Q: The target is a metallo-beta-lactamase domain-containing protein from the Terrabacteria group: MLVRKLVVGPIASNCYIVGSEKTGEGMIIDPGADTADIMRAVAKLGLKIKLIVLTHRHPDHVGAAARVKKATGAAVAVHAECAKYLPQSSSYMYEPPYEAAPYPDRVLQGGDEIDIGGLHFSVLHTPGHTPCGISISGEGHVFTGDTLFNYGIGRYDLIDGDYHQLMDSIKNRLMSLPDETVVHPGHGPDSTIGTERRANPFLR

The starting design is a 77-residue minibinder: DKLKVLRKNLYTGGSIKDLLEEFKEAVNDDDLDEEDYFILKAMLKFVIVEFAEKNPEIAKEFKKLEEELEKKFEKKQ

Computed backbone of the complex, before any changes:
Amino acid sequence: MLVRKLVVGPIASNCYIVGSEKTGEGMIIDPGADTADIMRAVAKLGLKIKLIVLTHRHPDHVGAAARVKKATGAAVAVHAECAKYLPQSSSYMYEPPYEAAPYPDRVLQGGDEIDIGGLHFSVLHTPGHTPCGISISGEGHVFTGDTLFNYGIGRYDLIDGDYHQLMDSIKNRLMSLPDETVVHPGHGPDSTIGTERRANPFLR
Amino acid sequence: DKLKVLRKNLYTGGSIKDLLEEFKEAVNDDDLDEEDYFILKAMLKFVIVEFAEKNPEIAKEFKKLEEELEKKFEKKQ
Repeated sequence: MLVRKLVVGPIASNCYIVGSEKTGEGMIIDPGADTADIMRAVAKLGLKIKLIVLTHRHPDHVGAAARVKKATGAAVAVHAECAKYLPQSSSYMYEPPYEAAPYPDRVLQGGDEIDIGGLHFSVLHTPGHTPCGISISGEGHVFTGDTLFNYGIGRYDLIDGDYHQLMDSIKNRLMSLPDETVVHPGHGPDSTIGTERRANPFLR
Repeated sequence: DKLKVLRKNLYTGGSIKDLLEEFKEAVNDDDLDEEDYFILKAMLKFVIVEFAEKNPEIAKEFKKLEEELEKKFEKKQ
């Protein structure tokens, strides 16, 4: 499995390009900005992008979704709780503003599965940073968006955030994953579930 | 990157009161370049929108900082 991280935009969010080496099919997780750089990386990897997954509604994770959808023809997938807020999550952070995130082609719920080129992932509903946060778990990896970071957790005090919901998501849905599971967060460096269980200040 | 810590605290769980003080320090830094101004502007727009309904008084403080940053940016051009 190929995993390419790009650090994009002024908030330095992580965009992930995930691909099957066997089929050349892939997905993009959180195309937050820098469409040209994302598409250059897709071309260099030789991938046909089938799906764009948005982990949550915040503009630094969705800002290039419309342009990347146009360039790839890929379906856009978000959690049901995100779908009603996506047009309002257009790139207000930027001047000039980015094109609004598109309506989703696919609505996700916890327990749903994503299959890309023979790679298998489960959708985990992990709210608390937003009501719509998801994590994508499979193939020894988890993409946590802004739920779990290396030695940190997402902010829970924004408009729709909730500390107890966030901690429940982390403790009951992420910490049950194997210790060797690689954590790919929405910002900052990778880690493992084992490292975060042992050393994350919010989990001690 | 002088904004690295502030950027991390924008999305990482912590105190909003401490975040406001970090933004005050960043906006008042005399060594901001043009890239720093665009990054701070984007971050301020985010916190203003995302705190406005939950804590409108703190959102007003961030709006004041946005205005101060814009004035400093105009002066340096």

How does it sit on the target?

A: Every structure here is predicted, and every verdict on binding is computed from those structures, not measured. The binder's helix 1 and the following loop lie against target P10, I11, F149, I153, R155 and H187. Helix 3 sets F46 among target H58, P59, M93 and L158, while its K41 and E50 form salt bridges with target E95 and R57, respectively. This design is our reference until a better one replaces it.

Q: Binder loop residues G14 and S15 graze target R155, and E53 in helix 3 rests on target I159. Would G14V, S15P and E53D be a gain or a loss?

A: Neither, as predicted, so the reference stays. V14 gains a backbone hydrogen bond to target R155 and D53 keeps the I159 contact, while binder K54 loses its bond to target G161. These small changes may offset each other.

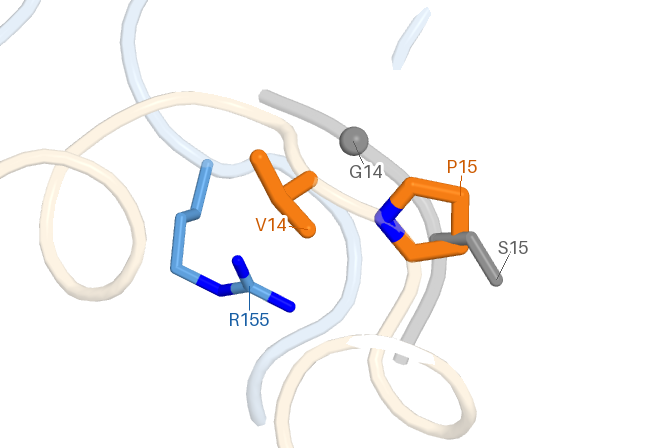
G14V and S15P beside target R155, with old side chains gray, new ones orange and target residues blue. The close-ups each come from a single predicted structure, whose polar contacts are dashed; the text goes by what most predictions agree on, which may be fewer bonds.

Q: In helix 3, M43 touches target I11, and K45 lies against target M93 and E95. Is my colleague right that M43F with K45L binds more poorly?

A: Yes, predicted binding is far weaker. F43 still meets I11, but L45 only brushes target Y92, and binder K41 loses its salt bridge. Loosening around target M93 and E95 is a plausible cause.

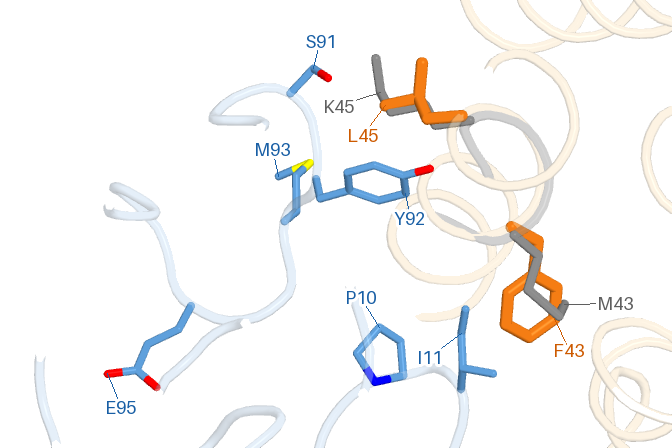
K45L and M43F with target I11, Y92, M93 and E95.

Q: Binder V49 touches target Y92, while K54 lies on target L158 and I159 and hydrogen-bonds to the L158 and G161 backbone. Tell me if V49Q and K54V, with M43V at target I11, compromise binding.

A: Yes, modelled binding drops. V43 and Q49 keep their partners, but V54 retains only I159, and binder R7 loses its bond to target P10. A valine side chain cannot donate hydrogen bonds, which may contribute.

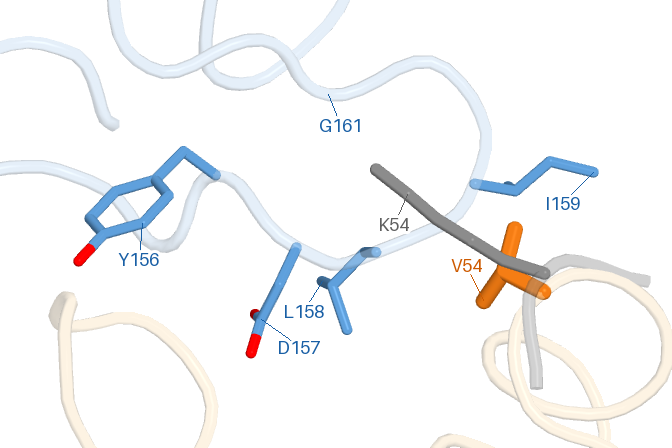
K54V with target L158, I159 and G161.

Q: Binder I39 rests on target P10 and E53 on target I159. E50 pairs with target R57 and contacts Y92, L158 and I159. Do I39T, E50K and E53D help or hurt?

A: They hurt badly in the prediction. T39 hardly reaches P10, D53 stays on I159, and K50 meets target H58 but loses the R57 and Y92 bonds. Placing a positive charge near arginine is the likeliest problem.

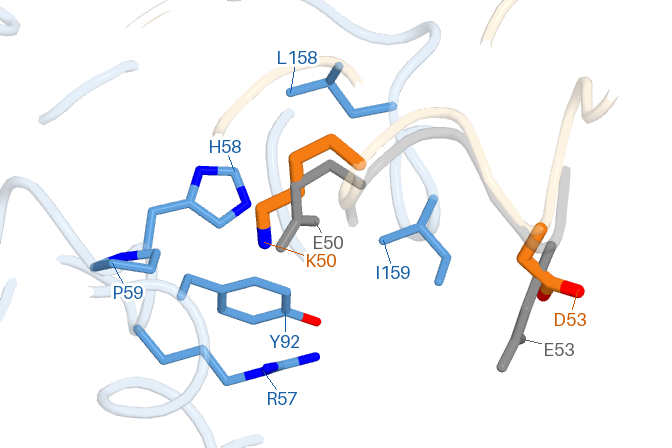
E50K and E53D with target R57, H58, Y92 and I159.

Q: K41R changes the binder's partner for target E95, and F46D replaces the ring among target H58, P59, M93 and L158. My colleague expects weaker binding. Do you agree?

A: Yes, the computed loss is large. R41 has no stable contact, and D46 only skims P59 and M93. A small carboxylate probably suits this largely nonpolar patch poorly.

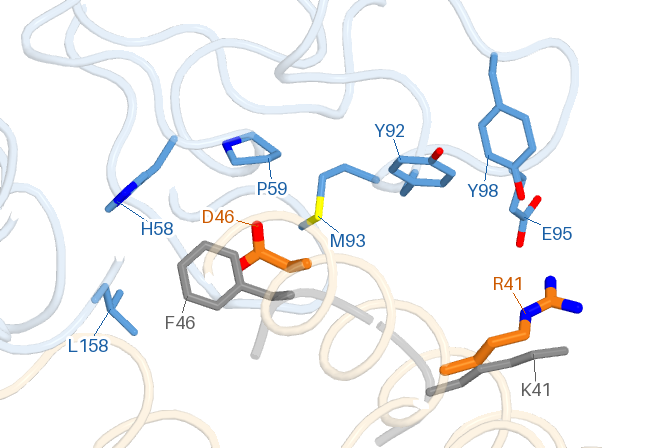
F46D and K41R with target H58, P59, M93, E95 and L158.

Q: In helix 1, Y11 lies on target F149 and H187. Does Y11A compromise binding when joined by K45A and E50M, at the contacts with target E95 and R57?

A: Yes, severely, by prediction. A11 keeps its neighbours with much less bulk, A45 leaves target M93 and E95, and M50 lies on target H58, P59 and L158. Both salt bridges vanish, so the damage may have several sources.

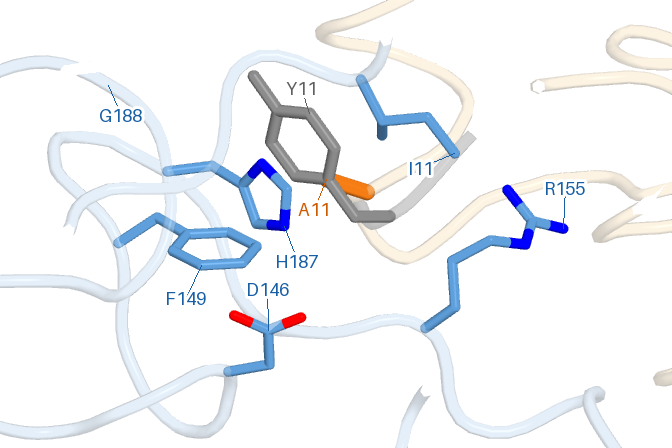
Y11A with target F149, R155 and H187.

Q: Binder K45 and F46 both touch target M93, and E53 touches target I159. Would K45R, F46W and E53D be a gain or a loss?

A: A large predicted loss. D53 holds I159 and W46 reaches target I11, but binder A42, R45 and W46 all lack the M93 contact. The bulkier side chains may fit poorly despite their similar chemistry.

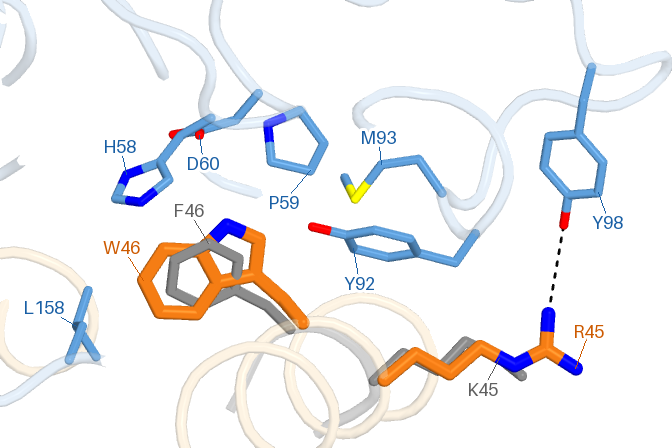
F46W and K45R with target H58, P59, Y92 and M93.

Q: Binder R7 bonds to the target P10 backbone and lies along I11 and A12, while F46 occupies the patch around target P59. Is R7Q with F46L weaker, as my colleague suspects?

A: Yes, it is predicted to be weaker. Q7 keeps only the hydrogen bond, and L46 touches target P59 and Y92 but loses H58, M93 and L158. Reduced packing at either position could explain it.

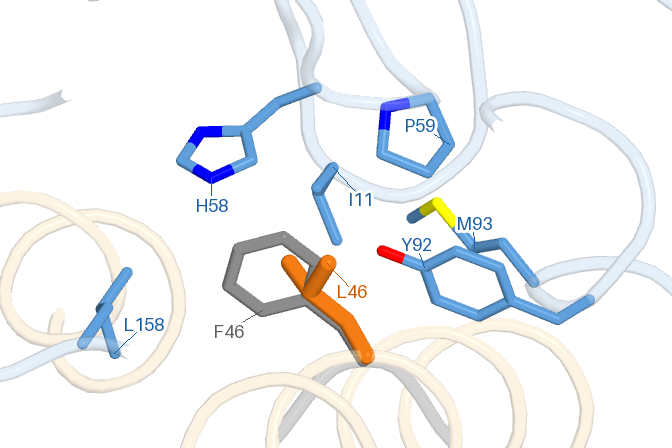
F46L with target H58, P59, Y92, M93 and L158.

Q: Binder N9 has a backbone hydrogen bond to target R155, Y11 covers target F149 and H187, and V49 meets target Y92. Tell me if N9W, Y11T and V49G compromise binding.

A: Yes, modelled binding falls sharply. W9 preserves the bond, but T11 loses F149 and G49 scarcely meets Y92. Lost packing may matter, as may glycine's tendency to destabilize helices.

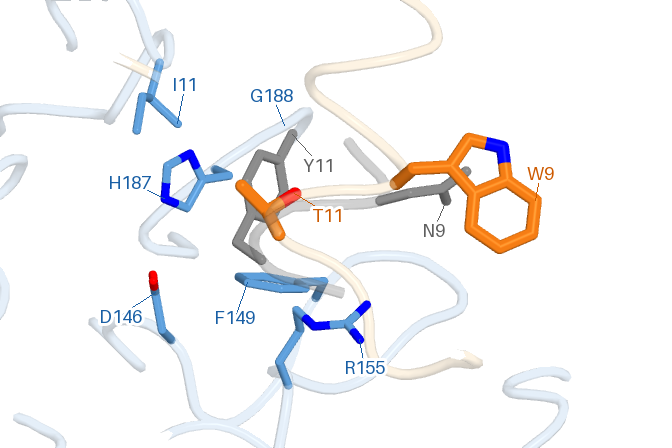
Y11T and N9W with target F149, R155 and H187.

Q: Binder R7 spans target P10 to A12, and L10 touches target I11. Do R7G and L10Y bring a gain or a loss?

A: A large computed loss. Y10 stays on I11, but G7 makes no lasting contact, and binder K41 and K45 let go of target E95. Removing the arginine may unsettle how the whole binder sits.

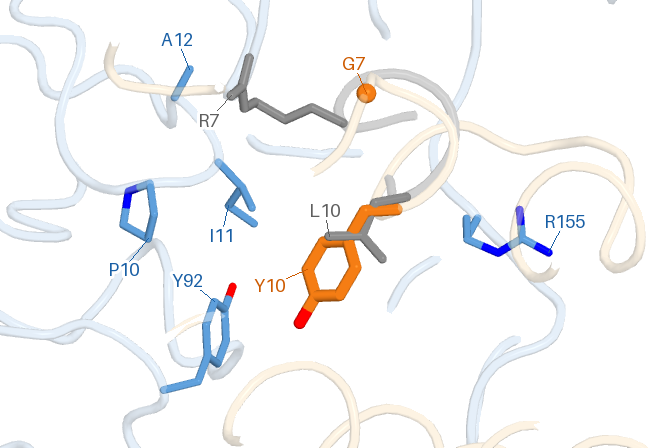
L10Y and R7G with target P10, I11 and A12.

Q: Binder L10 and M43 both rest on target I11. My colleague thinks L10F with M43I binds more poorly. What is your opinion?

A: Predicted binding is comparable, and the reference is unchanged. Both new residues still touch I11, which seems to accept differently shaped hydrophobic partners.

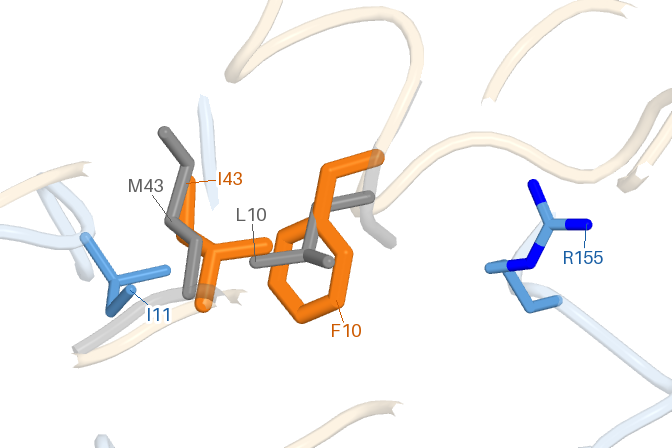
L10F and M43I with target I11 and R155.

Q: L19 in helix 2 grazes target R155, and binder K41 pairs with target E95. Do L19I and K41E compromise binding?

A: Yes, it is expected to weaken. I19 remains marginal, E41 loses the salt bridge, and binder K45 comes off target M93 and E95. Repulsion between the glutamates is a reasonable explanation.

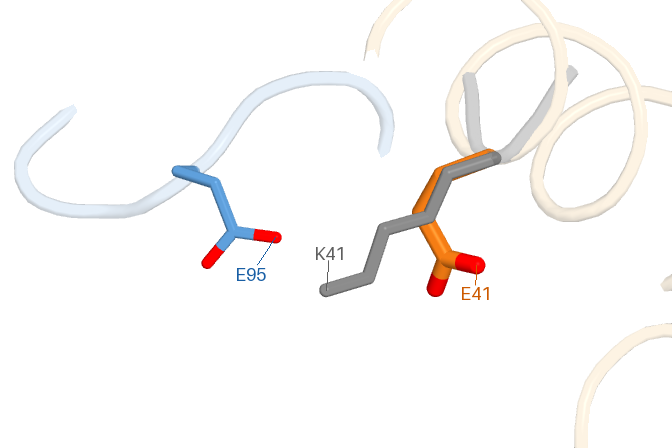
K41E with target E95.

Q: K8 in helix 1 has no stable target contact, and binder I39 rests on target P10. Would K8R with I39T be a gain or a loss?

A: A predicted gain, making this design the reference. R8 hydrogen-bonds to the target N150 backbone, while T39 stays on P10. Arginine's reach may supply the benefit, even with binder E50 now near the like-charged target D160, though neither substitution is tested alone.

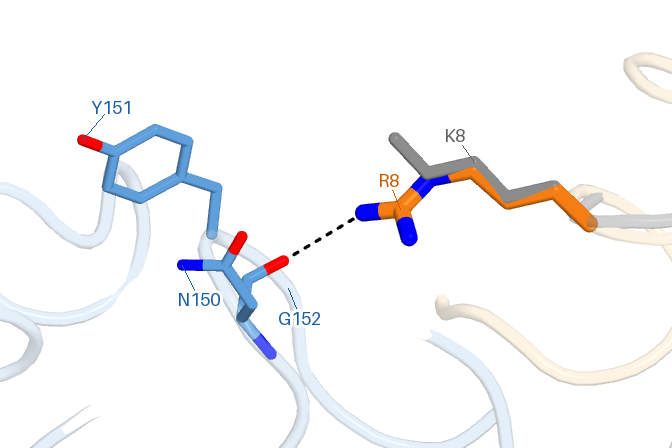
K8R with target N150, Y151 and G152.

Q: In this reference, binder A42 touches target Y94, F46 holds its patch around target P59, and E50 pairs with target R57. Is my colleague right that A42V, F46I and E50L weaken binding?

A: Yes, greatly, in the prediction. V42 adds target P10 and I11, but I46 touches only I11, and L50 lies on target H58, L158 and I159 without the salt bridge. The new hydrophobic contacts apparently cannot replace those lost.

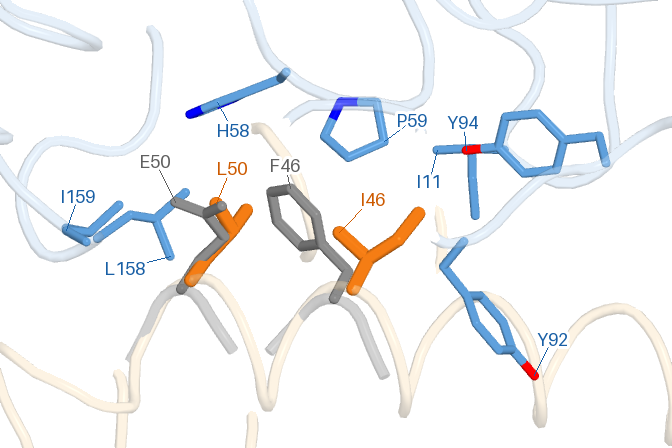
E50L and F46I with target I11, H58, P59 and L158.

Q: Binder R7 contacts target P10, I11 and A12, and G14 now has a backbone bond to target R155. Tell me if R7Y with G14E compromises binding.

A: Yes, computed binding is much worse. Yet both hydrogen bonds survive, and Y7 loses only A12. The contacts do not explain so large a drop.

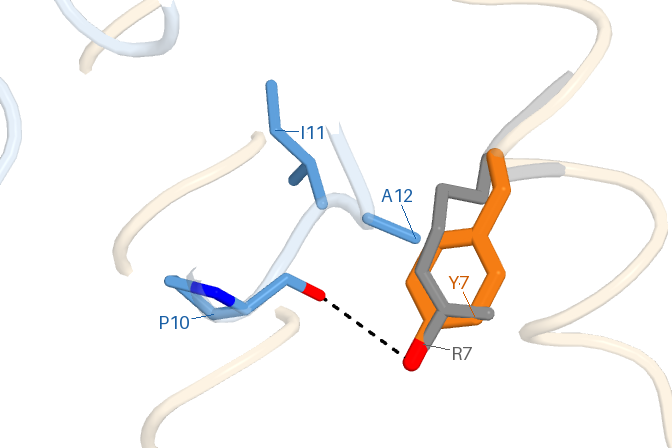
R7Y with target P10, I11 and A12.

Q: Binder L10 touches target I11, G13 bonds backbone to backbone with target I153, and V47 in helix 3 has no stable partner. Are L10H, G13A and V47D a gain or a loss?

A: A modelled gain, and all three enter the reference. A13 keeps its bond and nestles against target I153, Y156 and F202. D47 forms a salt bridge with target R155, and H10 trades I11 for a backbone bond to R155, as binder N9 and Y11 lose theirs. The added methyl and charge pair both plausibly help, but their effects cannot be separated.

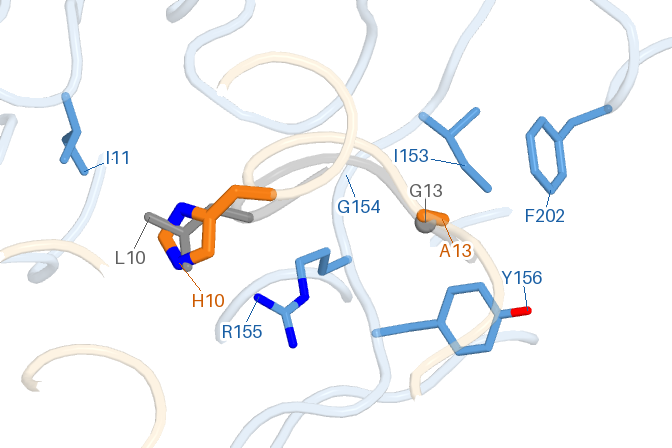
G13A and L10H with target I153, R155, Y156 and F202.

Q: Binder E50 now engages target R57, H58 and L158, while loop residue N55 has no lasting contact. Does E50Q with N55D bind more poorly, as my colleague believes?

A: No, predicted binding is similar, so the reference stands. D55 stays unengaged. Q50 loses R57 and H58 but keeps L158 and bonds to the target I159 backbone. Binder K54 trades a salt bridge with target D160 for bonds to the target backbone. These new bonds may compensate.

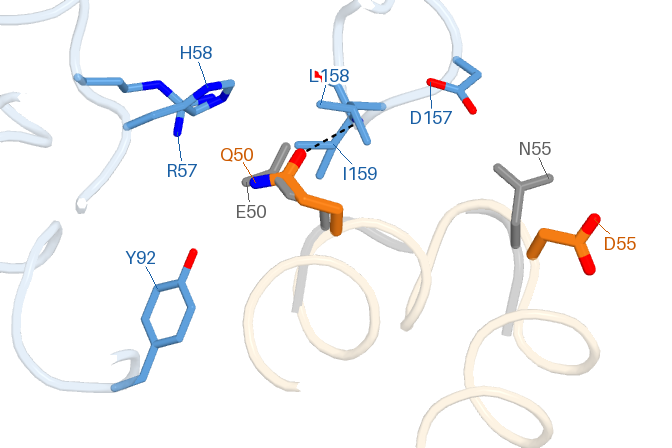
E50Q and N55D with target R57, H58, L158 and I159.

Q: Which design is best overall?

A: The best predicted binder carries K8R, L10H, G13A, I39T and V47D, and its interface is modelled with confidence: DKLKVLRRNHYTAGSIKDLLEEFKEAVNDDDLDEEDYFTLKAMLKFDIVEFAEKNPEIAKEFKKLEEELEKKFEKKQ

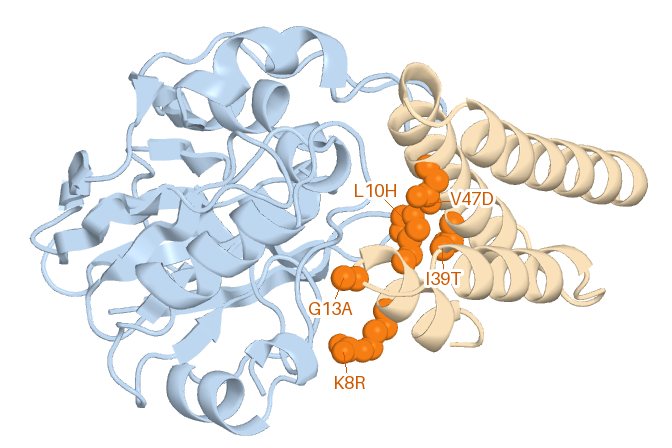
The final complex, with the target pale blue, the binder pale orange and side chains that differ from the start as orange spheres.

Q: What does this target want from a binder?

A: Substitutions always come in groups here, so preferences at single positions are inferences. In helix 1 and its loop, the predictions favor R7 along target P10 and I11, R8 reaching the target N150 and Y151 backbone, aromatic Y11 on target F149 and H187, and a small alanine at 13 beside target I153.

In helix 3, they favor F46 among target H58, P59, M93 and L158, lysines at 41 and 45 near target E95, D47 facing target R155, and K54 by target I159 and D160. Binder position 50 accepts glutamate or, in the final setting, glutamine, and positions 10 and 43 allow some variety.

The predictions argue against replacing binder R7 or F46, reversing the charge at 41 or 50, shrinking Y11, or giving up the polar side chains at 45, 50 and 54 for hydrophobic ones.